The target is a GyrI-like small molecule binding domain-containing protein from Spirosoma, possibly just one domain of it. Its site is a largely nonpolar helical surface bordered by loops and a short stretch of strand. The binder is an antibody Fv, numbered sequentially along each chain. Every structure and binding outcome described here is computed, not measured.

Target sequence: MYIERDKYDQLPFAIQTGALQLWGTLLASYQQANELHQLYQFNDFLAELHYNQQQQVVGISTFPVLIN

Starting design: VH: EVQLVESGGGLVQPGGSLRLSCEASEIKIEDYVMNWVRQAPGKGLEWVSIIDQAGNIYYADSVKGRFTISRDNSKNTMYLQMNSLRAEDTAVYYCARDLIVFIFDFWGQGTLVTVSS VL: QSVLTQPPSVSAAPGQKVTISCSGSSSDDDDLVVSWYQQLPGTAPKLLIYDNNKRLSGIPDRFSGSKSGTSATLGITGLQTGDEADYYCGTIEVLAIRAVFGGGTKLTVL

In silico complex, binder last:
Amino acid sequence: MYIERDKYDQLPFAIQTGALQLWGTLLASYQQANELHQLYQFNDFLAELHYNQQQQVVGISTFPVLIN
Amino acid sequence: EVQLVESGGGLVQPGGSLRLSCEASEIKIEDYVMNWVRQAPGKGLEWVSIIDQAGNIYYADSVKGRFTISRDNSKNTMYLQMNSLRAEDTAVYYCARDLIVFIFDFWGQGTLVTVSS
Amino acid sequence: QSVLTQPPSVSAAPGQKVTISCSGSSSDDDDLVVSWYQQLPGTAPKLLIYDNNKRLSGIPDRFSGSKSGTSATLGITGLQTGDEADYYCGTIEVLAIRAVFGGGTKLTVL
């Protein structure tokens, strides 16, 4: 499934989350301030899921993959 | 055992209104993405509307401006308010739980809406 | 909006294998994502397969899904009389924020 980053950023939150879980590649899971974060690669960008302590997704941030 | 029970179907004249209900048991409806899907008699399936956990709402083009999806978390119930009904709205209406991104892993039994003069 | 085309009917004898096709009209073959539903007479649809080939927990492995190009296929082996039903494929139009279903295929077990 290919979705460019700027289109992805405009999708409803549930669809953004579901797309990462279904078609993304989980790169890392980590804790920050006792809350779970997951970093995915999706297509040509990165997406970070932020979970609250009830394990509900409360935020998504996307970052371009930059070749420096 | 999870159950979804639709109700509120019936016979209505064109231009009329109905409100459908979908009551859930063994799950909290607020924790899931929920959908309405309909099936005209002897025909295939047609997606109608979606409501997500944050309350974001989307509709099929055929019902935009006429139908309103909502939920009441205290009653564990989803609703479909159908206004300005047309003959082509005649169908069995199912509520469906969304597993992930428009994939419907659990369905109610359906409720029949007949729009006829 | 995408159009999913299914044959109107297929038939086979008990114990045999049958396949049901679902053809999309999308120009991007890599974006086709298909789910399969079984609807027994007088009942609600039941999810069998999602994401082209992922079987829902509790579905027997004689049901399988695959995708090739713009076409998806549901395979049913060891056909039983209880498999007689209507079968629907569904796809996701992510950017349009909607689901689309095929017209359905009636399976008859003779």
């Amino acid at each position: 499934m290919y979705i460019e980053r700027d289109k992805y950023d405009q999708l409803p939150f549930a669809i953004q989350t579901g797309a990462l879980q279904l078609w993304g590649t989980l790169l890392a899971s980590y804790q920050q301030a006792n809350e779970l974060h997951q970093l995915y690669q999706f297509n040509d960008f990165l997406a970070e899921l932020h979970y609250n302590q009830q394990q509900q997704v409360v935020g998504i941030s996307t970052f371009p993959v930059l070749i420096n | 055992e999870v159950q979804l029970v639709e109700s509120g179907g019936g016979l209505v004249q064109p231009g009329g209104s109905l409100r459908l209900s979908c009551e859930a048991s063994e799950i909290k409806i607020e924790d899931y993405v929920m959908n309405w899907v309909r099936q005209a008699p002897g025909k295939g399936l047609e997606w109608v509307s979606i409501i997500d956990q944050a309350g974001n709402i989307y509709y099929a083009d055929s019902v935009k401006g006429r139908f309103t999806i909502s939920r009441d978390n205290s009653k564990n119930t989803m609703y479909l308010q159908m206004n300005s009904l047309r003959a082509e709205d005649t169908a069995v209406y199912y509520c469906a739980r969304d597993l992930i991104v428009f994939i419907f892993d659990f369905w109610g039994q359906g409720t029949l809406v007949t729009v006829s003069s | 909006q995408s159009v999913l085309t299914q044959p109107p009917s297929v038939s086979a004898a008990p114990g045999q294998k049958v396949t049901i096709s679902c053809s999309g009209s999308s120009s991007d073959d890599d974006d086709l994502v298909v789910s399969w539903y079984q609807q027994l007479p007088g009942t609600a649809p039941k999810l069998l397969i999602y994401d082209n080939n992922k079987r829902l927990s509790g579905i027997p492995d004689r049901f399988s899904g695959s995708k090739s190009g713009t076409s998806a296929t549901l395979g049913i082996t060891g056909l039983q009389t209880g498999d007689e039903a209507d079968y629907y494929c569904g796809t996701i139009e992510v950017l349009a924020i909607r689901a689309v279903f095929g017209g359905g295929t009636k399976l008859t077990v003779l």

At the start, the heavy chain meets target P12, A14, G18, Q21 and L22, while the light chain covers M1, I3, L11, P12, I15, L22 and W23. Each candidate is compared with the baseline, the best design so far.

What does heavy-chain I100Q do? It is computed to be unfavorable. This CDR-H3 isoleucine rests against target G18, Q21 and L22, and with glutamine the complex cannot be modelled reliably. A polar amide probably suits this patch of helix less well than a hydrocarbon side chain.

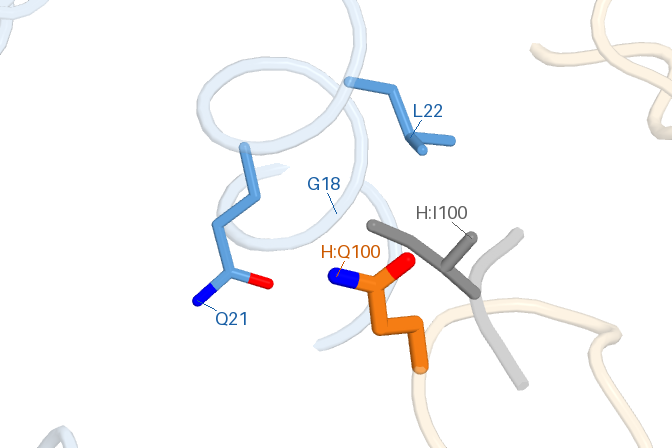
Heavy-chain I100Q beside target G18, Q21 and L22, with the old side chain gray, the new one orange and the target's residues blue. Here and below, any dashes link polar atoms that lie close in one sampled model; the text counts only contacts that most of the models share.

How does heavy-chain D52P fare? The candidate is a far poorer predicted binder. The aspartate, in CDR-H2, lies against target A14, whereas the proline version has no dependable placement. Proline removes a carboxylate and constrains the backbone, and either change could matter.

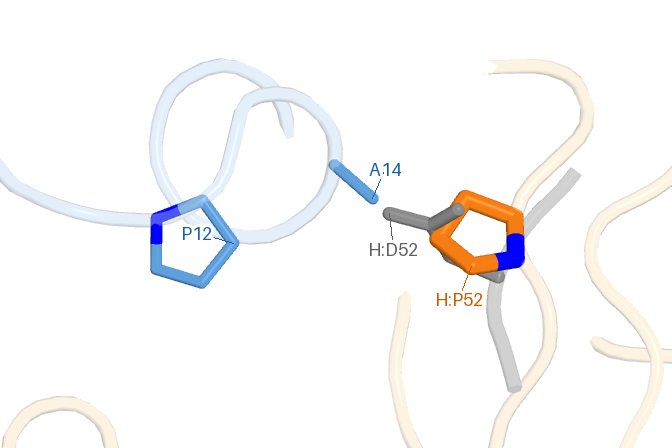
Heavy-chain D52P with target P12 and A14.

What follows from heavy-chain V101F? The Fv is predicted to bind more weakly. This CDR-H3 valine sits against target G18, and its replacement leaves the binding arrangement uncertain. Glycine lets a neighbor come close to the helix, so there may be too little room for a ring.

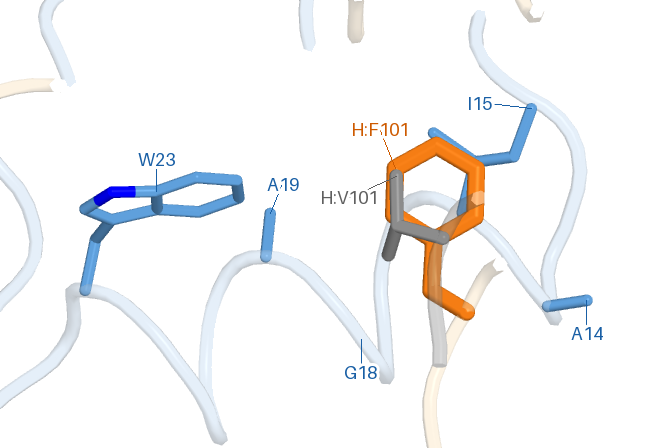
Heavy-chain V101F near target A14, I15, G18, A19 and W23.

What about heavy-chain D52N? It is computed to be strongly unfavorable. Asparagine is nearly the size of the aspartate beside target A14, yet it gives no trustworthy model of the complex. Together with proline, this suggests that the carboxylate itself matters, through its charge or its ability to accept hydrogen bonds.

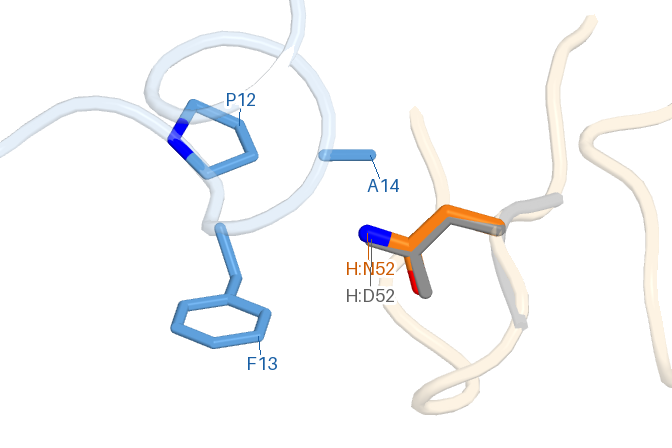
Heavy-chain D52N, laid onto the earlier design's pose, with target P12, F13 and A14.

Where does heavy-chain I100L lead? Predicted binding is about the same, and the baseline stays. Leucine meets target G18, Q21 and L22 just as isoleucine does, while heavy-chain N56 gains contact with target P12 and heavy-chain I103 with target L22. Aliphatic character seems to matter more here than the exact branching.

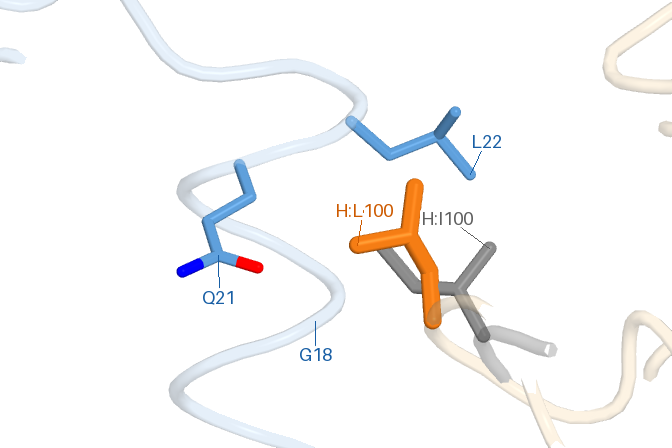
Heavy-chain I100L with target G18, Q21 and L22.

What is the effect of heavy-chain Y58V? The candidate is predicted to bind much more tightly and becomes the baseline. The CDR-H2 tyrosine leans on target P12, which valine only grazes. However, heavy-chain V33 now reaches target A14, and heavy-chain D52 forms hydrogen bonds to the backbone of target F13 and A14. Removing the ring may let CDR-H2 settle closer, with its carboxylate at the start of the helix. That apparently outweighs losing the contact of heavy-chain I100 with target Q21, and the hydrogen bonds from light-chain D31 to the target Y2 backbone and from light-chain D51 to target W23.

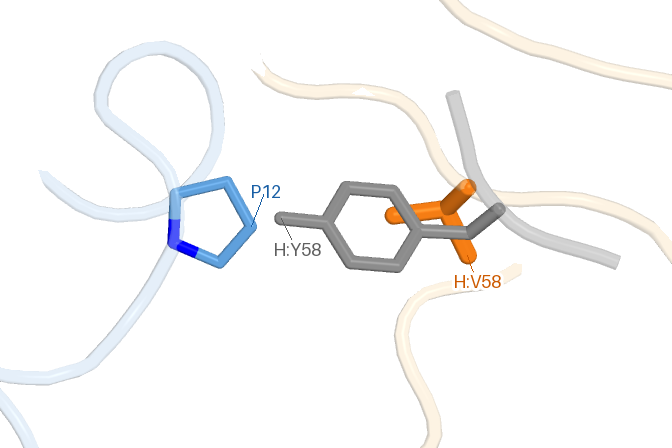
Heavy-chain Y58V beside target P12.

How does heavy-chain Y32L compare? It is computed to be roughly neutral and is not kept. The CDR-H1 tyrosine touches target Q56, while leucine makes no lasting contact with the target. That loop contact appears to contribute little.

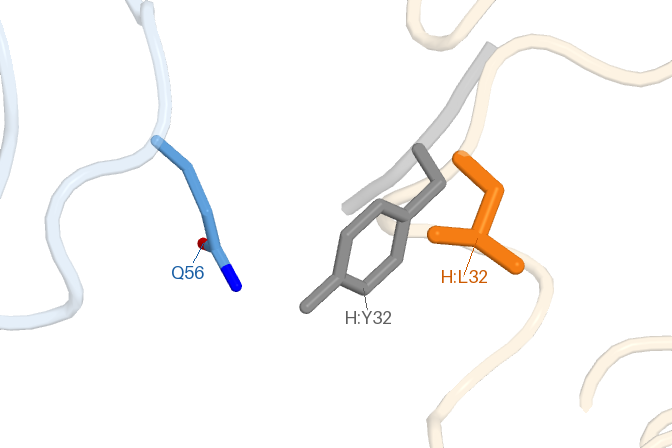
Heavy-chain Y32L with target Q56.

What happens with heavy-chain F102K? The result is a much poorer predicted binder. The CDR-H3 phenylalanine lies against target I15, and with lysine the prediction settles on no reliable complex. The likely cost is trading a nonpolar ring for a charge that would be hard to hydrate beside isoleucine.

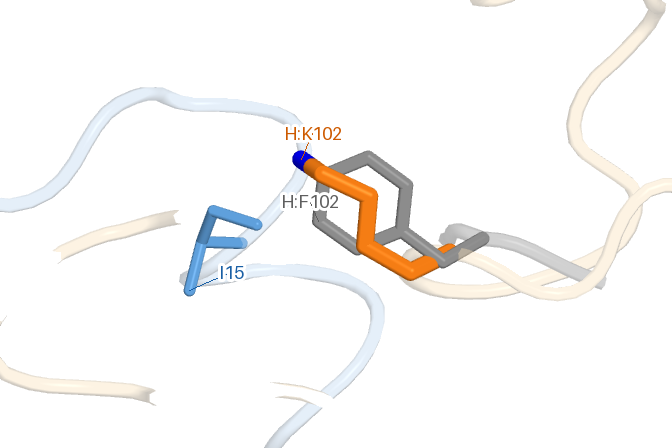
Heavy-chain F102K next to target I15.

What comes of light-chain I97F? This candidate is predicted to bind more weakly. The CDR-L3 isoleucine touches target P12 and I15, and phenylalanine keeps both while adding L11. The contacts do not explain the decline, though a rigid ring may fit less comfortably.

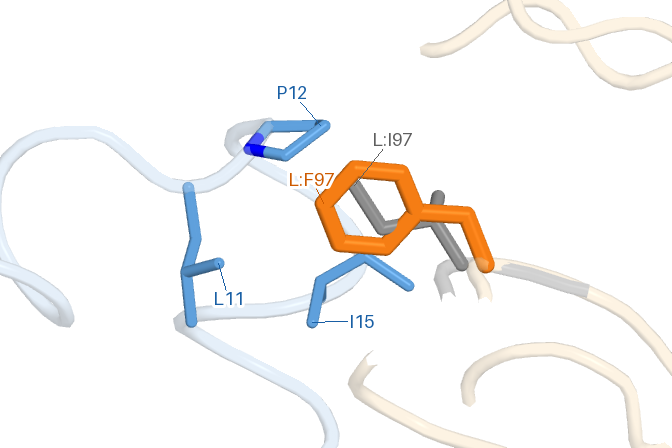
Light-chain I97F with target L11, P12 and I15.

What does heavy-chain A54R change? It is computed to be favorable and joins Y58V in the baseline. Alanine, in CDR-H2, only brushes target F13. Arginine lies against that ring and donates a hydrogen bond to the backbone of target V58, in the strand. Its long stem and charged tip plausibly serve the nonpolar and polar parts of this spot respectively.

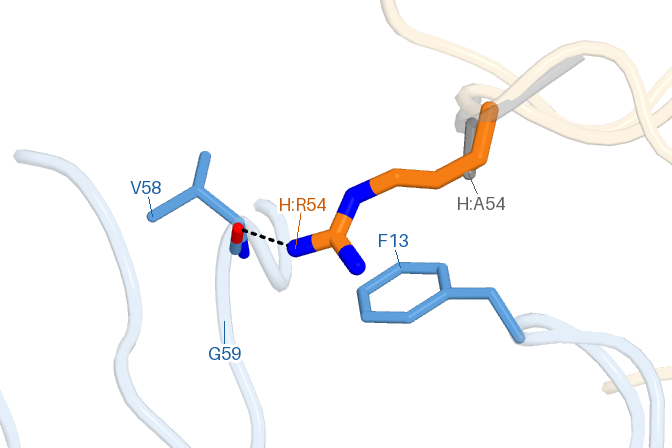
Heavy-chain A54R with target F13, V58 and G59.

And heavy-chain D105Y? The candidate is a better predicted binder, so the replacement is carried forward. Neither residue at this CDR-H3 position holds a steady contact with the target. Elsewhere, heavy-chain D31 loses touch with target Q56, and heavy-chain V101 with target G18. These contacts do not account for the gain, which might arise indirectly from the loop's shape or charge.

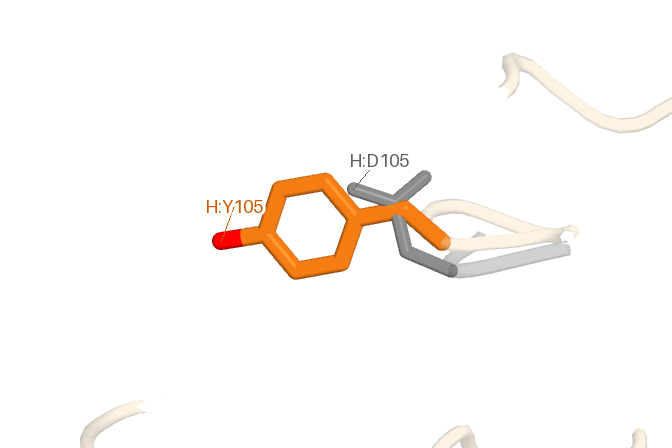
Heavy-chain D105Y, with no target residue close enough to be drawn.

What does heavy-chain Y32L do on this baseline? Predicted binding is again essentially unchanged, and tyrosine stays. Leucine only skims target Q56, where tyrosine makes fuller contact, and heavy-chain I103 loses target L22. The ring looks dispensable in both backgrounds.

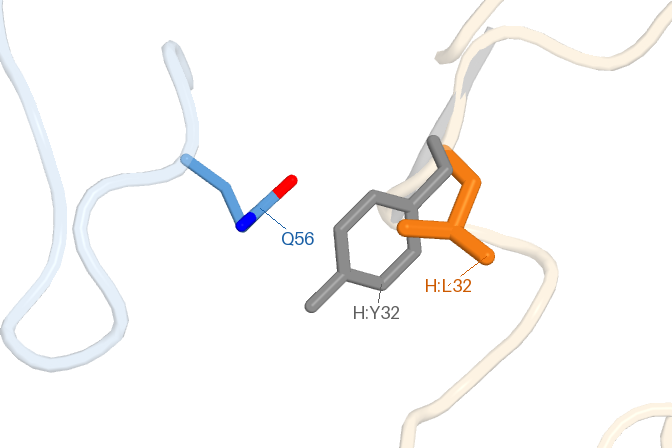
Heavy-chain Y32L beside target Q56.

How does heavy-chain R54K turn out? It is predicted to bind about as tightly, and arginine is retained. Lysine reproduces both the contact with target F13 and the hydrogen bond to the target V58 backbone. A long side chain ending in a positively charged donor seems to be the useful feature.

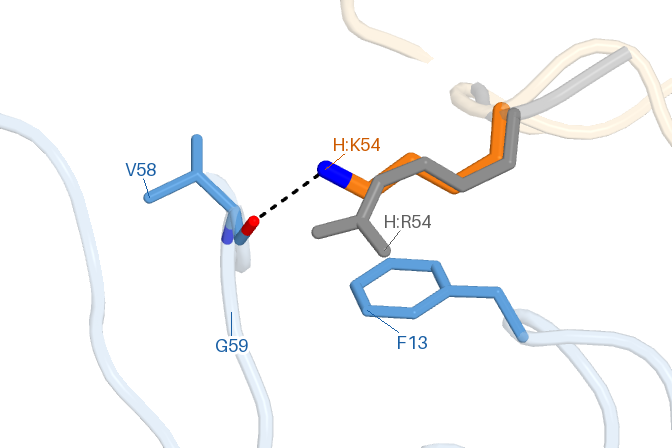
Heavy-chain R54K with target F13, V58 and G59.

What results from heavy-chain G55D? The replacement is computed to make little difference and is not adopted. Neither glycine nor aspartate at this CDR-H2 position engages the target consistently, which probably explains why the added charge is tolerated.

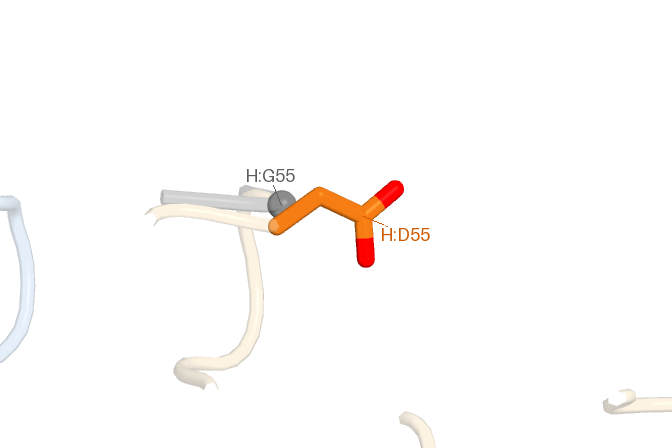
Heavy-chain G55D, with no target residue near enough to be drawn.

How about light-chain V94F? It is a comparable predicted binder, leaving the baseline in place. In the baseline, this CDR-L3 valine touches target M1 and W23. Phenylalanine extends that to I3, L11, I15 and A19, while light-chain I92 gains target W23 and heavy-chain Y32 trades its packing against target Q56 for a hydrogen bond. But heavy-chain V101 and F102 both lose target I15, so the ring may largely redistribute contact between the chains.

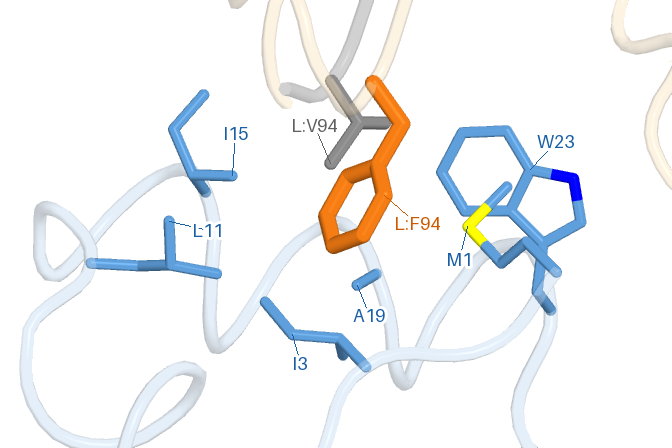
Light-chain V94F among target M1, I3, L11, I15, A19 and W23.

What does heavy-chain I100H bring? The Fv is predicted to bind far more weakly. Isoleucine here meets target Q21 and L22, whereas histidine touches and hydrogen-bonds to Q21 but gives up L22. Heavy-chain I103 also loses target L22, heavy-chain F102 loses I15, and heavy-chain Y32 loses Q56. New contacts of heavy-chain D31 with target Q56, heavy-chain V101 with G18 and light-chain I92 with W23 do not compensate. Taken with glutamine and leucine, this suggests that nonpolar cover of L22 is worth more than a polar bond to Q21.

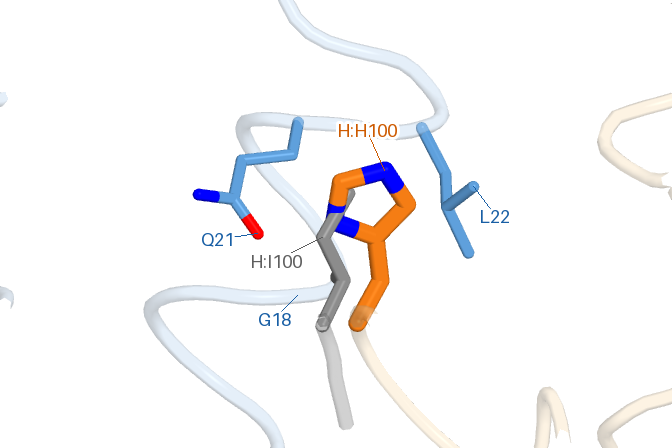
Heavy-chain I100H with target G18, Q21 and L22.

The best design overall carries heavy-chain A54R/Y58V/D105Y, with the light chain unchanged. It is a far better predicted binder than the start, and its interface is modelled with confidence.

Final design: VH: EVQLVESGGGLVQPGGSLRLSCEASEIKIEDYVMNWVRQAPGKGLEWVSIIDQRGNIVYADSVKGRFTISRDNSKNTMYLQMNSLRAEDTAVYYCARDLIVFIFYFWGQGTLVTVSS VL: QSVLTQPPSVSAAPGQKVTISCSGSSSDDDDLVVSWYQQLPGTAPKLLIYDNNKRLSGIPDRFSGSKSGTSATLGITGLQTGDEADYYCGTIEVLAIRAVFGGGTKLTVL

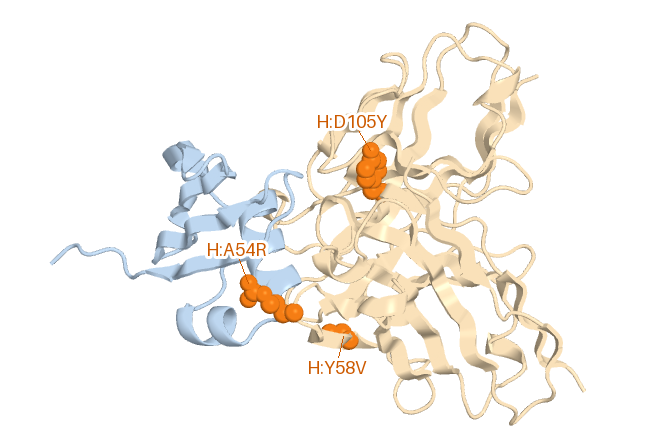
The whole final complex, with the target pale blue, the binder pale orange and the side chains that differ from the start as orange spheres.

For this target, the predictions favor nonpolar cover along the helix. That means isoleucine or leucine at heavy-chain 100 against target L22, a compact valine at heavy-chain 101 by A14 and I15, and phenylalanine at heavy-chain 102 against I15. Light-chain I97 suits target P12 and I15, while light-chain 94 accepts valine or phenylalanine beside M1 and W23.

They also favor polar bonds to the target's backbone: aspartate at heavy-chain 52 for F13 and A14, and arginine or lysine at heavy-chain 54 for V58. Valine is preferred to tyrosine at heavy-chain 58, and tyrosine to aspartate at heavy-chain 105, the latter for unclear reasons. Heavy-chain 32 and 55 tolerate the replacements tried.

The changes to avoid, by these predictions, are polar residues at heavy-chain 100, lysine at heavy-chain 102, loss of the carboxylate at heavy-chain 52, and phenylalanine at heavy-chain 101 or light-chain 97, even where the ring reaches more of the target.